The target is a bacterial cysteinyl-tRNA ligase anticodon binding domain-containing protein.

Target sequence: MGQVLGLLPADYAELEEKGGGDLDALMQILIDIRNKLRKEKQFALADEIRDRLKQAGIELKDTPQGTEWKLV

Starting antibody Fv, with VH and VL each numbered sequentially from its first residue: VH: QVQLQQWGAGLLKPSETLSLTCGVYGESLSGSSFSWVRQPPGKRLEWIGEINDSGNTKYHPSLKSRVTISLDMSKNQFSLNLTSVTAADTAVYFCARLHYIIDPHLGPWGQGTLVTVSS VL: DIQMTQSPSFVSASVGDRVTITCRASQGISKYLAWYQQKPGKAPKLVIYAASNLQSGVPSRFSGSGSGTEFTLTISSLQPEDFATYYCQHYTKIPSFGQGTKLEIK

Structure prediction before any mutation:
Amino acid sequence: MGQVLGLLPADYAELEEKGGGDLDALMQILIDIRNKLRKEKQFALADEIRDRLKQAGIELKDTPQGTEWKLV
Amino acid sequence: QVQLQQWGAGLLKPSETLSLTCGVYGESLSGSSFSWVRQPPGKRLEWIGEINDSGNTKYHPSLKSRVTISLDMSKNQFSLNLTSVTAADTAVYFCARLHYIIDPHLGPWGQGTLVTVSS
Amino acid sequence: DIQMTQSPSFVSASVGDRVTITCRASQGISKYLAWYQQKPGKAPKLVIYAASNLQSGVPSRFSGSGSGTEFTLTISSLQPEDFATYYCQHYTKIPSFGQGTKLEIK
């Protein structure tokens, strides 16, 4: 067991989870707003949200079960 | 595939209420909005209003005071009521779908119902 | 409200001709424009959606292009069954239709 559990693996995982958690909340807000725009047929504004997110390194995927996102 | 079939009475007297129903077959109503469109004789198509899968409606401002669109999720149906009809409401009435969840796309339309308001 | 203007209002053409119909929106509608074919006594039939996507079952001689405010429908080689009235429609916010283009046999 050569790993340092408290310094690198745990700290790295904790940093990833914290950053991912904050980003998860922000992304849910953006996805909810985008879904409302699409329901109201403001498709061009919804596309702008998707396009600007992609420019920022975030890709959206629309599925029948909802919109997913990932870092690219 | 999704199919729309429509029905209702086609001959009305002035002041009566136009009532049409559209049945949606082959897919869930989720992720779609449903509209009514009419075409007066020799004129362009005119959007009347819509209802989305959450039951929220939007109506053309010129008809808003007389129009009601309703959704029955249990029957996969939506309806049009237009009150206080006059000869100006004579038209072929169509129902139509817009799916907005994946890439927004149209289709299909109902077969149309000629509604004649006697003078 | 977004106004849709079609041109021409009328086309006289022969079988085999190439026909282009245009549609202009008074405000930008991105790609969210449809083209319909309508024959007398029938419901409109969707030909193109999202400016350029061919509806399933529509012959490949039909094509659409454009974005923003200017759009075209092209039929590359007219067939007898293509003589009809064609409408454009935007489907953002409050939808509206063009006045139609009647395509008749010369």

All structures and binding outcomes below were estimated computationally from predicted interfaces; none has been measured.

Round 1: VL T92D

The first round made a single substitution in CDR-L3 of the starting Fv, VL T92D, and the variant was predicted to bind worse than this first template. In the template, VL T92 made only light contact with the target's K41 and F43. The variant's pose was too uncertain to show what D92 did instead. An acid near a target lysine looks reasonable on charge, so the contacts do not explain the result. The starting Fv remained the template.

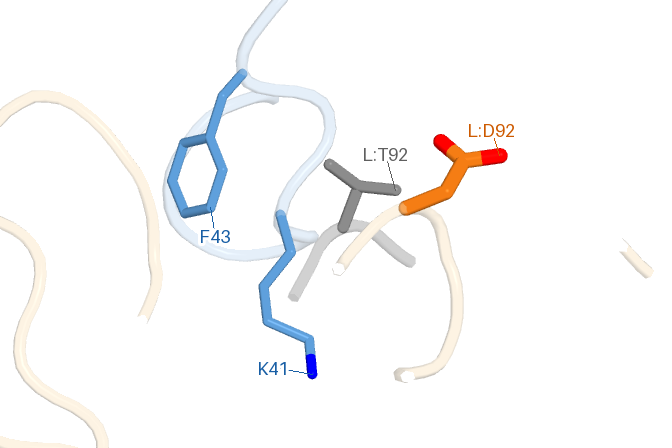
Close-up of VL T92D laid onto the earlier design's pose, near target K41 and F43, with the old side chain gray, the new one orange and the target's residues blue. In every panel, a dashed line is a polar contact in that particular model; the text follows the consensus of the predictions, so the two can differ.

Round 2: VH E50K + D53H + Y100L

This round combined VH E50K and D53H in CDR-H2 with Y100L in CDR-H3, and together they were predicted to impair binding. VH E50 had formed a salt bridge with the target's K41, while D53 lightly touched K39. Y100 had lain against R38, K39 and F43, with its backbone hydrogen bonded to R38. No reliable pose emerged for the variant. One likely problem is charge: K50 would face the target's K41 with the same sign, where E50 had attracted it. The three effects cannot be separated, and the template did not change.

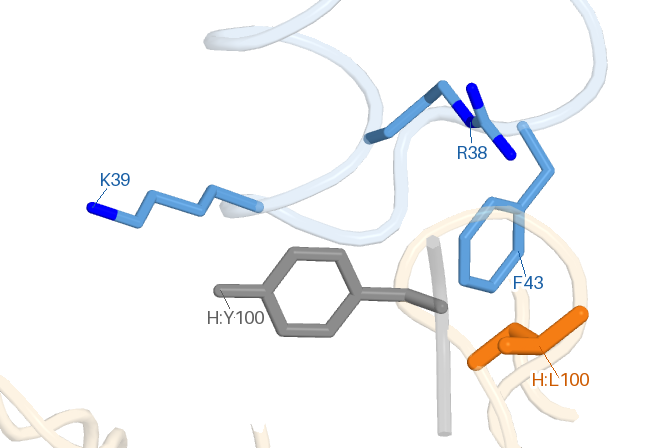
Close-up of VH Y100L laid onto the earlier design's pose, with target R38, K39 and F43.

Round 3: VH L98I + D103F and VL Y91F + K93R

Four CDR3 substitutions went in together, VH L98I and D103F with VL Y91F and K93R, and the set was predicted to bind worse than the template. VH L98 had rested on the target's K41 and F43, and VH D103 had lightly touched R38. On the light chain, Y91 sat loosely near K41 and F43, while K93 met K41 through backbone hydrogen bonds. The model gave no dependable placement for the new side chains. D103F removed a negative charge close to the target's R38, which may have contributed, but nothing here isolates it. The starting Fv stayed in place.

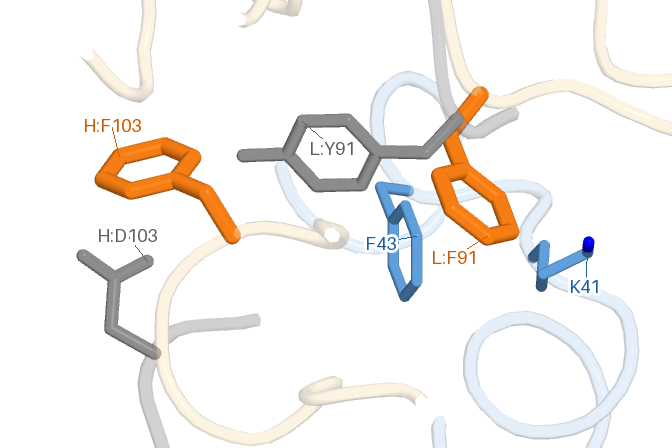
Close-up of VH D103F and VL Y91F laid onto the earlier design's pose, with target K41 and F43.

Round 4: VH S33Y + Y100V and VL K93E

VH S33Y, VH Y100V and VL K93E were tried as a trio, and it was predicted to impair binding. VH S33, in CDR-H1, had no steady contact with the target. VH Y100 was again the residue with most to lose, since its ring covered parts of the target's R38, K39 and F43. VL K93 had been held to K41 through its backbone. The variant's pose could not be trusted, so its contacts are unknown. Valine is smaller than tyrosine and has no ring, which probably left that surface less well covered. The template was kept.

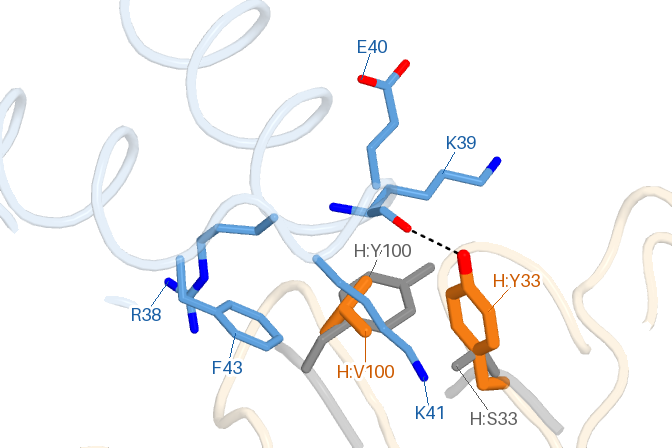
Close-up of VH Y100V and S33Y, with target R38, K39, E40, K41 and F43.

Round 5: VH G31F + N52D + H99N and VL K93N

One substitution in each heavy-chain CDR, VH G31F, N52D and H99N, was joined by VL K93N, and the combination was predicted to bind better than the starting Fv. VH G31 had not engaged the target, whereas F31 lay against Q65 and G66. VH N52 had only brushed K39; D52 formed a salt bridge with it. VH N99 gained a side-chain hydrogen bond to the backbone of P64, where H99 had made no steady contact. VH I101 also reached N35 and D62.

There were costs. VL N93 kept only a light touch on K41, without the backbone hydrogen bonds, and VH Y100 no longer lay against R38. Pairing an acid with the target's K39 is a plausible source of the gain, though the substitutions were not tested singly. All four were carried forward as the new template.

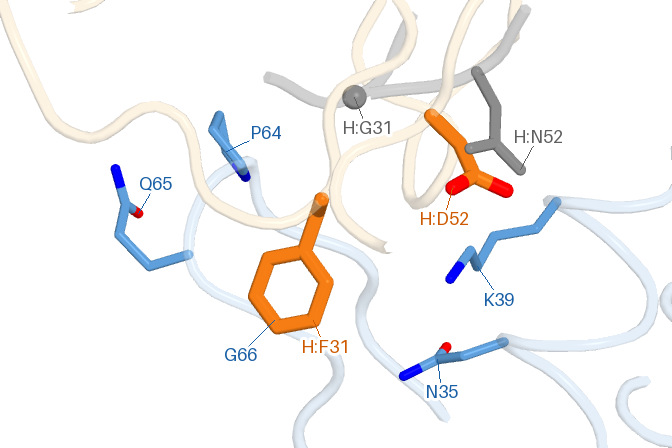
Close-up of VH G31F and N52D, with target N35, K39, P64, Q65 and G66.

Round 6: VH F31G + S54D + L106N

VH F31G restored the original glycine, alongside S54D and L106N, and the trio was predicted to bind worse than the template. G31 lost the contact with the target's Q65 and G66. VH D54 formed a salt bridge with K39, replacing the hydrogen bond from S54, but D52 gave up its own salt bridge with that lysine. N99 lost its hydrogen bond to the P64 backbone, and I101 moved off N35. Position 106 had no steady target contact before or after. The missing phenylalanine surface may account for part of the loss. None of the three was kept.

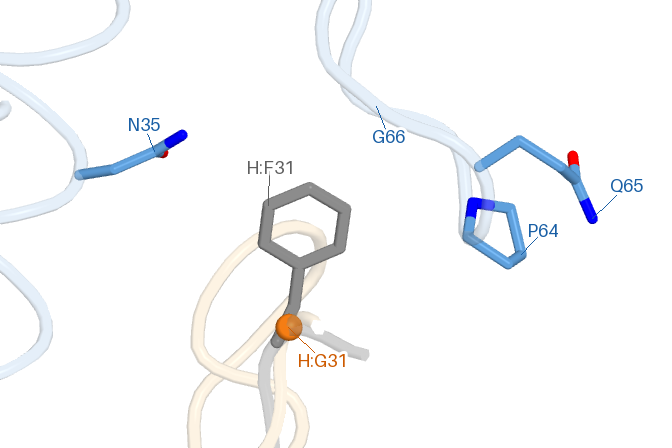
Close-up of VH F31G, with target N35, P64, Q65 and G66.

Round 7: VH S30F + F31S + N99D + I101N

Two CDR-H1 substitutions, VH S30F and F31S, were combined with N99D and I101N in CDR-H3, and the variant was predicted to bind far worse. In the template, F31 covered the target's Q65 and G66, N99 held the P64 backbone, and I101 nestled against N35, D62 and G66 while its backbone hydrogen bonded to R38. S30 had no steady contact. The variant's interface could not be modelled with confidence. F31S and I101N both replaced nonpolar contact surface with small polar groups, a likely but unproven cause. The round 5 design remained the template.

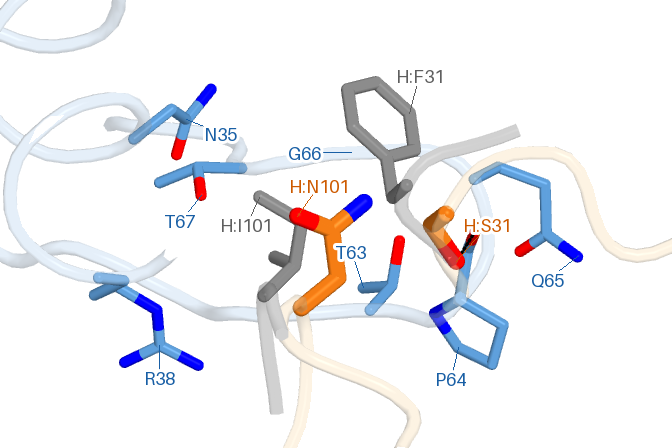
Close-up of VH I101N and F31S, with target N35, R38, T63, P64, Q65, G66 and T67.

Round 8: VL Y91V

VL Y91V was tested alone, and it was predicted to improve binding. Y91 had rested on the target's F43; the smaller V91 made only light contact with K41 and F43. Elsewhere, VH Y100 regained its contact with R38. Because this was the only substitution, the predicted gain belongs to it, but the contacts do not clearly say why. Less bulk may have let the neighboring loops settle better. V91 joined the template.

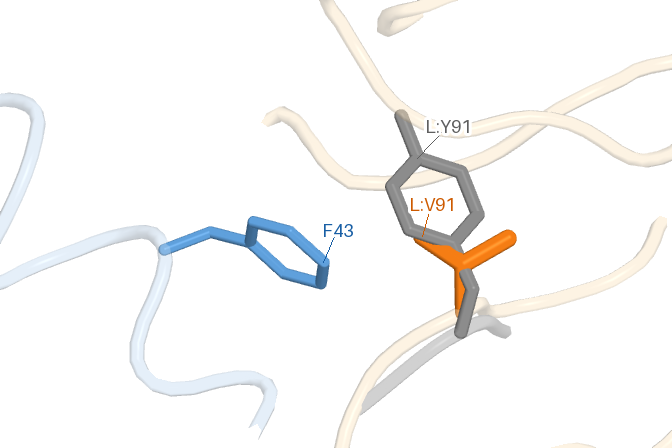
Close-up of VL Y91V, with target F43.

Round 9: VL Y32V

A single CDR-L1 substitution, VL Y32V, was predicted to impair binding. Y32 had been busy: it lay against the target's F43, A44 and D47, and its side chain hydrogen bonded to D47 and to the backbone of F43 and A44. V32 kept only the contact with F43, and the nearby VL K31 lost its salt bridge with D47. Valine lacks both the ring and the hydroxyl of tyrosine, so either loss could be responsible. Y32 stayed in the template.

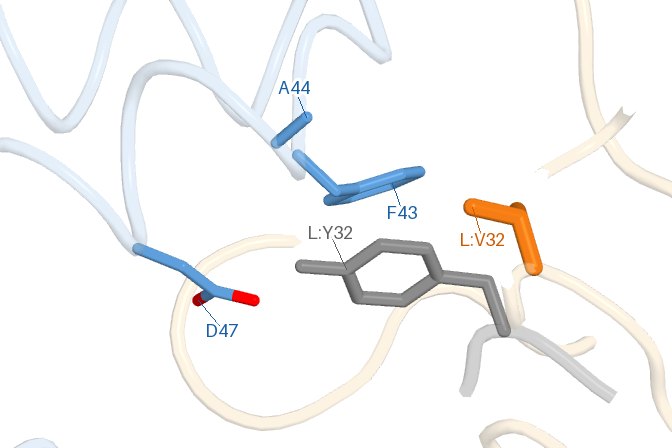
Close-up of VL Y32V, with target F43, A44 and D47.

Round 10: VH S33W and VL Y32F + T92D

VH S33W was combined with VL Y32F and T92D, and the trio was predicted to bind better than the template. S33 had contributed nothing steady, but W33 lay against the target's K41 and formed a side-chain hydrogen bond to the backbone of K39. VL F32 kept the contact with F43 and A44 while losing tyrosine's hydrogen bonds and its contact with D47. VL D92 touched K41 only lightly, much as T92 had. The large tryptophan surface is the likeliest contributor, although the three were not separated. All were carried forward, including T92D, which had been predicted to impair binding when tried alone in the starting Fv.

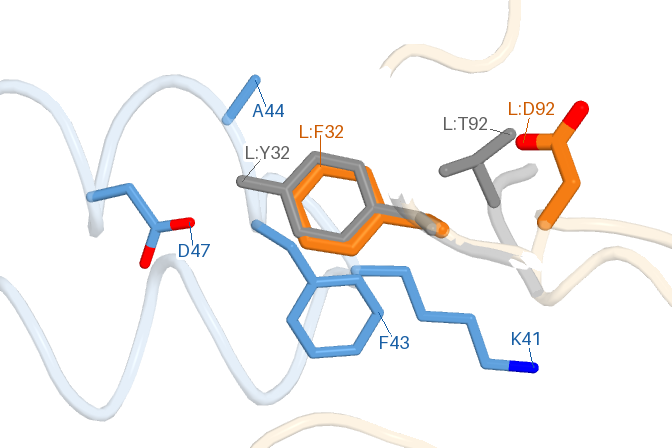
Close-up of VL Y32F and T92D, with target K41, F43, A44 and D47.

Round 11: VH E50Q + Y100E + I102Y + P104Y

Four heavy-chain substitutions, VH E50Q, Y100E, I102Y and P104Y, produced a variant predicted to bind far worse. Every position had been in use: E50 in a salt bridge with the target's K41, Y100 against R38 and K39, I102 against T63 and P64, and P104 against F43. The backbones of Y100 and I102 also hydrogen bonded to R38. No trustworthy pose was found for the variant. Neutral Q50 could not replace the salt bridge to K41, which may be one part of a loss shared among four changes. The template was unchanged.

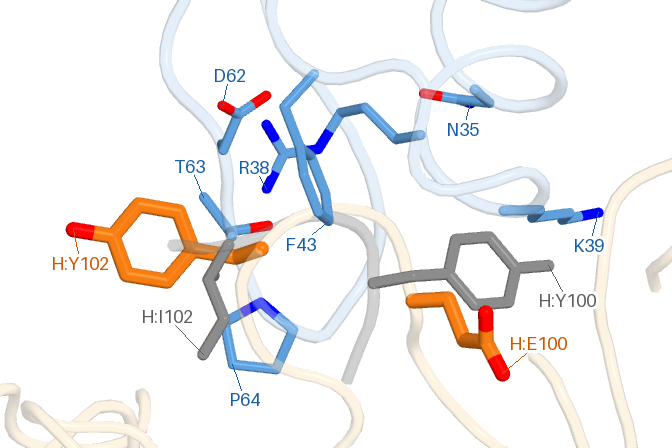
Close-up of VH I102Y and Y100E, with target N35, R38, K39, F43, D62, T63 and P64.

Round 12: VH F34L + S54D + L98R

VH F34L, S54D and L98R were introduced together, and they were predicted to impair binding. Position 34 had no steady contact with either residue. D54 exchanged a hydrogen bond to the target's K39 for a salt bridge. R98 gained the most visible contacts, lying against K41 and hydrogen bonding through its side chain to the backbone of R38 and K39, where L98 had made none that were steady. Yet VH I102 lost its backbone hydrogen bond to R38, and N99 its contact with P64. Adding a positive charge beside the target's own basic residues may have outweighed the new contacts. The round 10 design stayed as the template.

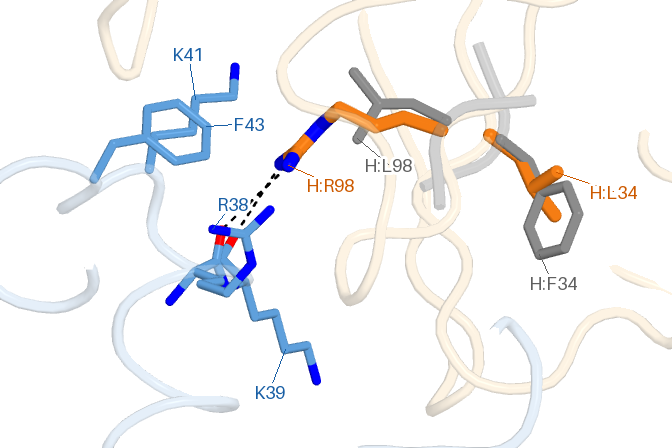
Close-up of VH L98R and F34L, with target R38, K39, K41 and F43.

Round 13: VH S54D + K58I + P104E

VH S54D returned, now with K58I and P104E, and this set was predicted to improve binding. E104 kept the contact P104 had made with the target's F43 and added a salt bridge with R38. D54 formed a salt bridge with K39, while neighboring D53 lost one to the same lysine. W33 extended onto K39. Position 58 had no steady contact before or after. The backbone hydrogen bond to R38 passed from I102 to D103. The acid at 104, opposite a target arginine, offers a sensible reason for the gain, but the set was not dissected. All three entered the template.

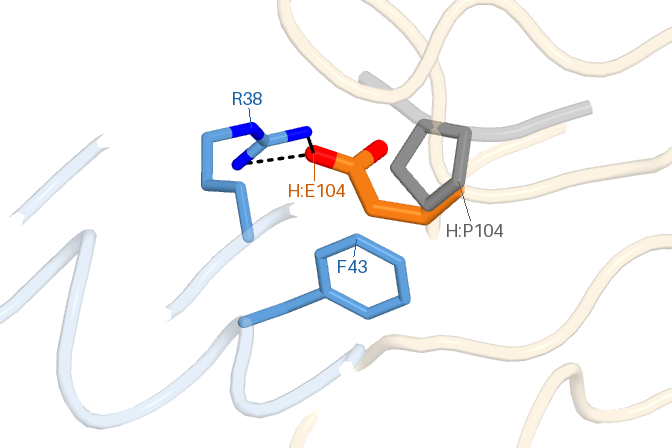
Close-up of VH P104E, with target R38 and F43.

Round 14: VH D52T + I101F + I102Y

VH D52T, I101F and I102Y were tried together, and the variant was predicted to bind far worse. T52 still lay against the target's K39 but had no salt bridge. F101 kept its backbone hydrogen bond to R38 and gained T63, but lost N35; Y102 kept D62 and lost T63 and P64. The damage spread, with F31 leaving Q65 and G66, and N99 losing its hydrogen bond to the P64 backbone. The bulkier side chains at 101 and 102 may have pushed the neighboring residues out of place. The template held.

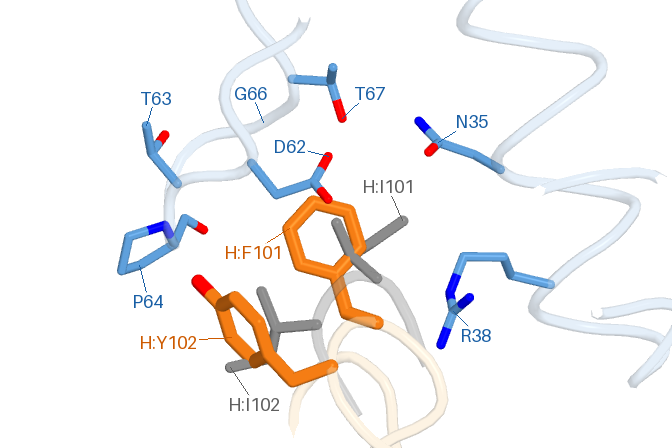
Close-up of VH I101F and I102Y, with target N35, R38, D62, T63, P64, G66 and T67.

Round 15: VL F32Y

VL F32Y restored the original tyrosine by itself, and predicted binding was essentially unchanged. Y32 kept F32's contact with the target's F43 and A44, and its side chain added hydrogen bonds to D47 and to the F43 backbone. Those extra bonds brought no clear predicted benefit, perhaps because the aromatic ring, common to both residues, does most of the work. F32 was retained.

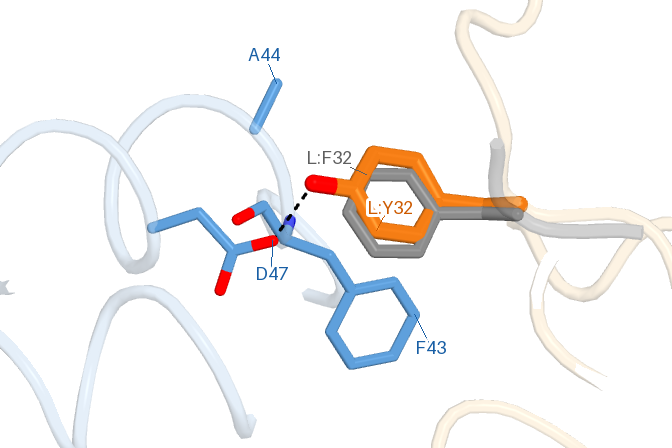
Close-up of VL F32Y, with target F43, A44 and D47.

The best design overall was the one from round 13, predicted to bind far better than the starting Fv.

Final design, VH and VL: VH: QVQLQQWGAGLLKPSETLSLTCGVYGESLSFSWFSWVRQPPGKRLEWIGEIDDDGNTIYHPSLKSRVTISLDMSKNQFSLNLTSVTAADTAVYFCARLNYIIDEHLGPWGQGTLVTVSS VL: DIQMTQSPSFVSASVGDRVTITCRASQGISKFLAWYQQKPGKAPKLVIYAASNLQSGVPSRFSGSGSGTEFTLTISSLQPEDFATYYCQHVDNIPSFGQGTKLEIK

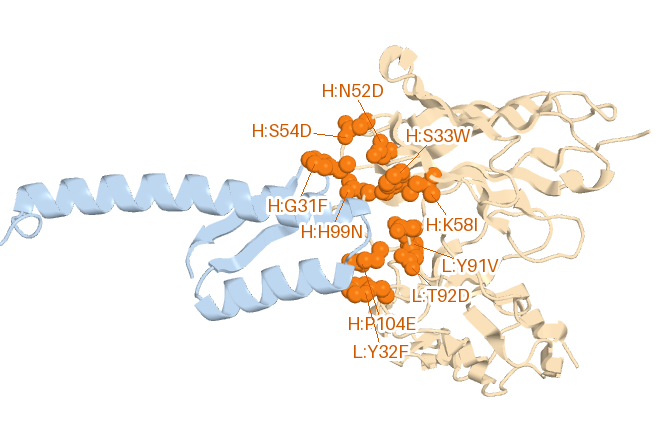
The whole final complex, with the target pale blue, the binder pale orange, and the side chains that differ from the start shown as orange spheres.

What this target wants from a binder

The predictions favored acids facing the target's basic stretch, R38, K39 and K41. In the final model, VH E50 paired with K41, D52 and D54 with K39, and E104 with R38. Both replacements of E50, by lysine and by glutamine, came in losing sets. The case for D54 is weaker, since S54D appeared in two losing sets before a winning one.

Aromatic surface was favored at VH 31, 33 and 100 and at VL 32. F31 covered Q65 and G66, W33 covered K39 and K41, and Y100 covered R38 and K39. Leucine, valine and glutamate at VH 100 all came in losing sets. At VL 32, phenylalanine and tyrosine were predicted to be about equal, while valine alone was worse.

At the target's N35 and its D62 to G66 stretch, VH I101 and I102 supplied medium-sized nonpolar contacts, and N99 supplied a side-chain hydrogen bond to the P64 backbone. Asparagine or phenylalanine at 101, and tyrosine at 102, appeared only in sets predicted to be far worse. On the light chain, a small V91 was favored over tyrosine, the clearest single-substitution gain.

The things to avoid, then, are added positive charge near R38, K39 and K41, loss of the aromatic residues, and extra bulk at VH 101 and 102. Most of these lessons come from combined substitutions, so they are best treated as leads to test one at a time.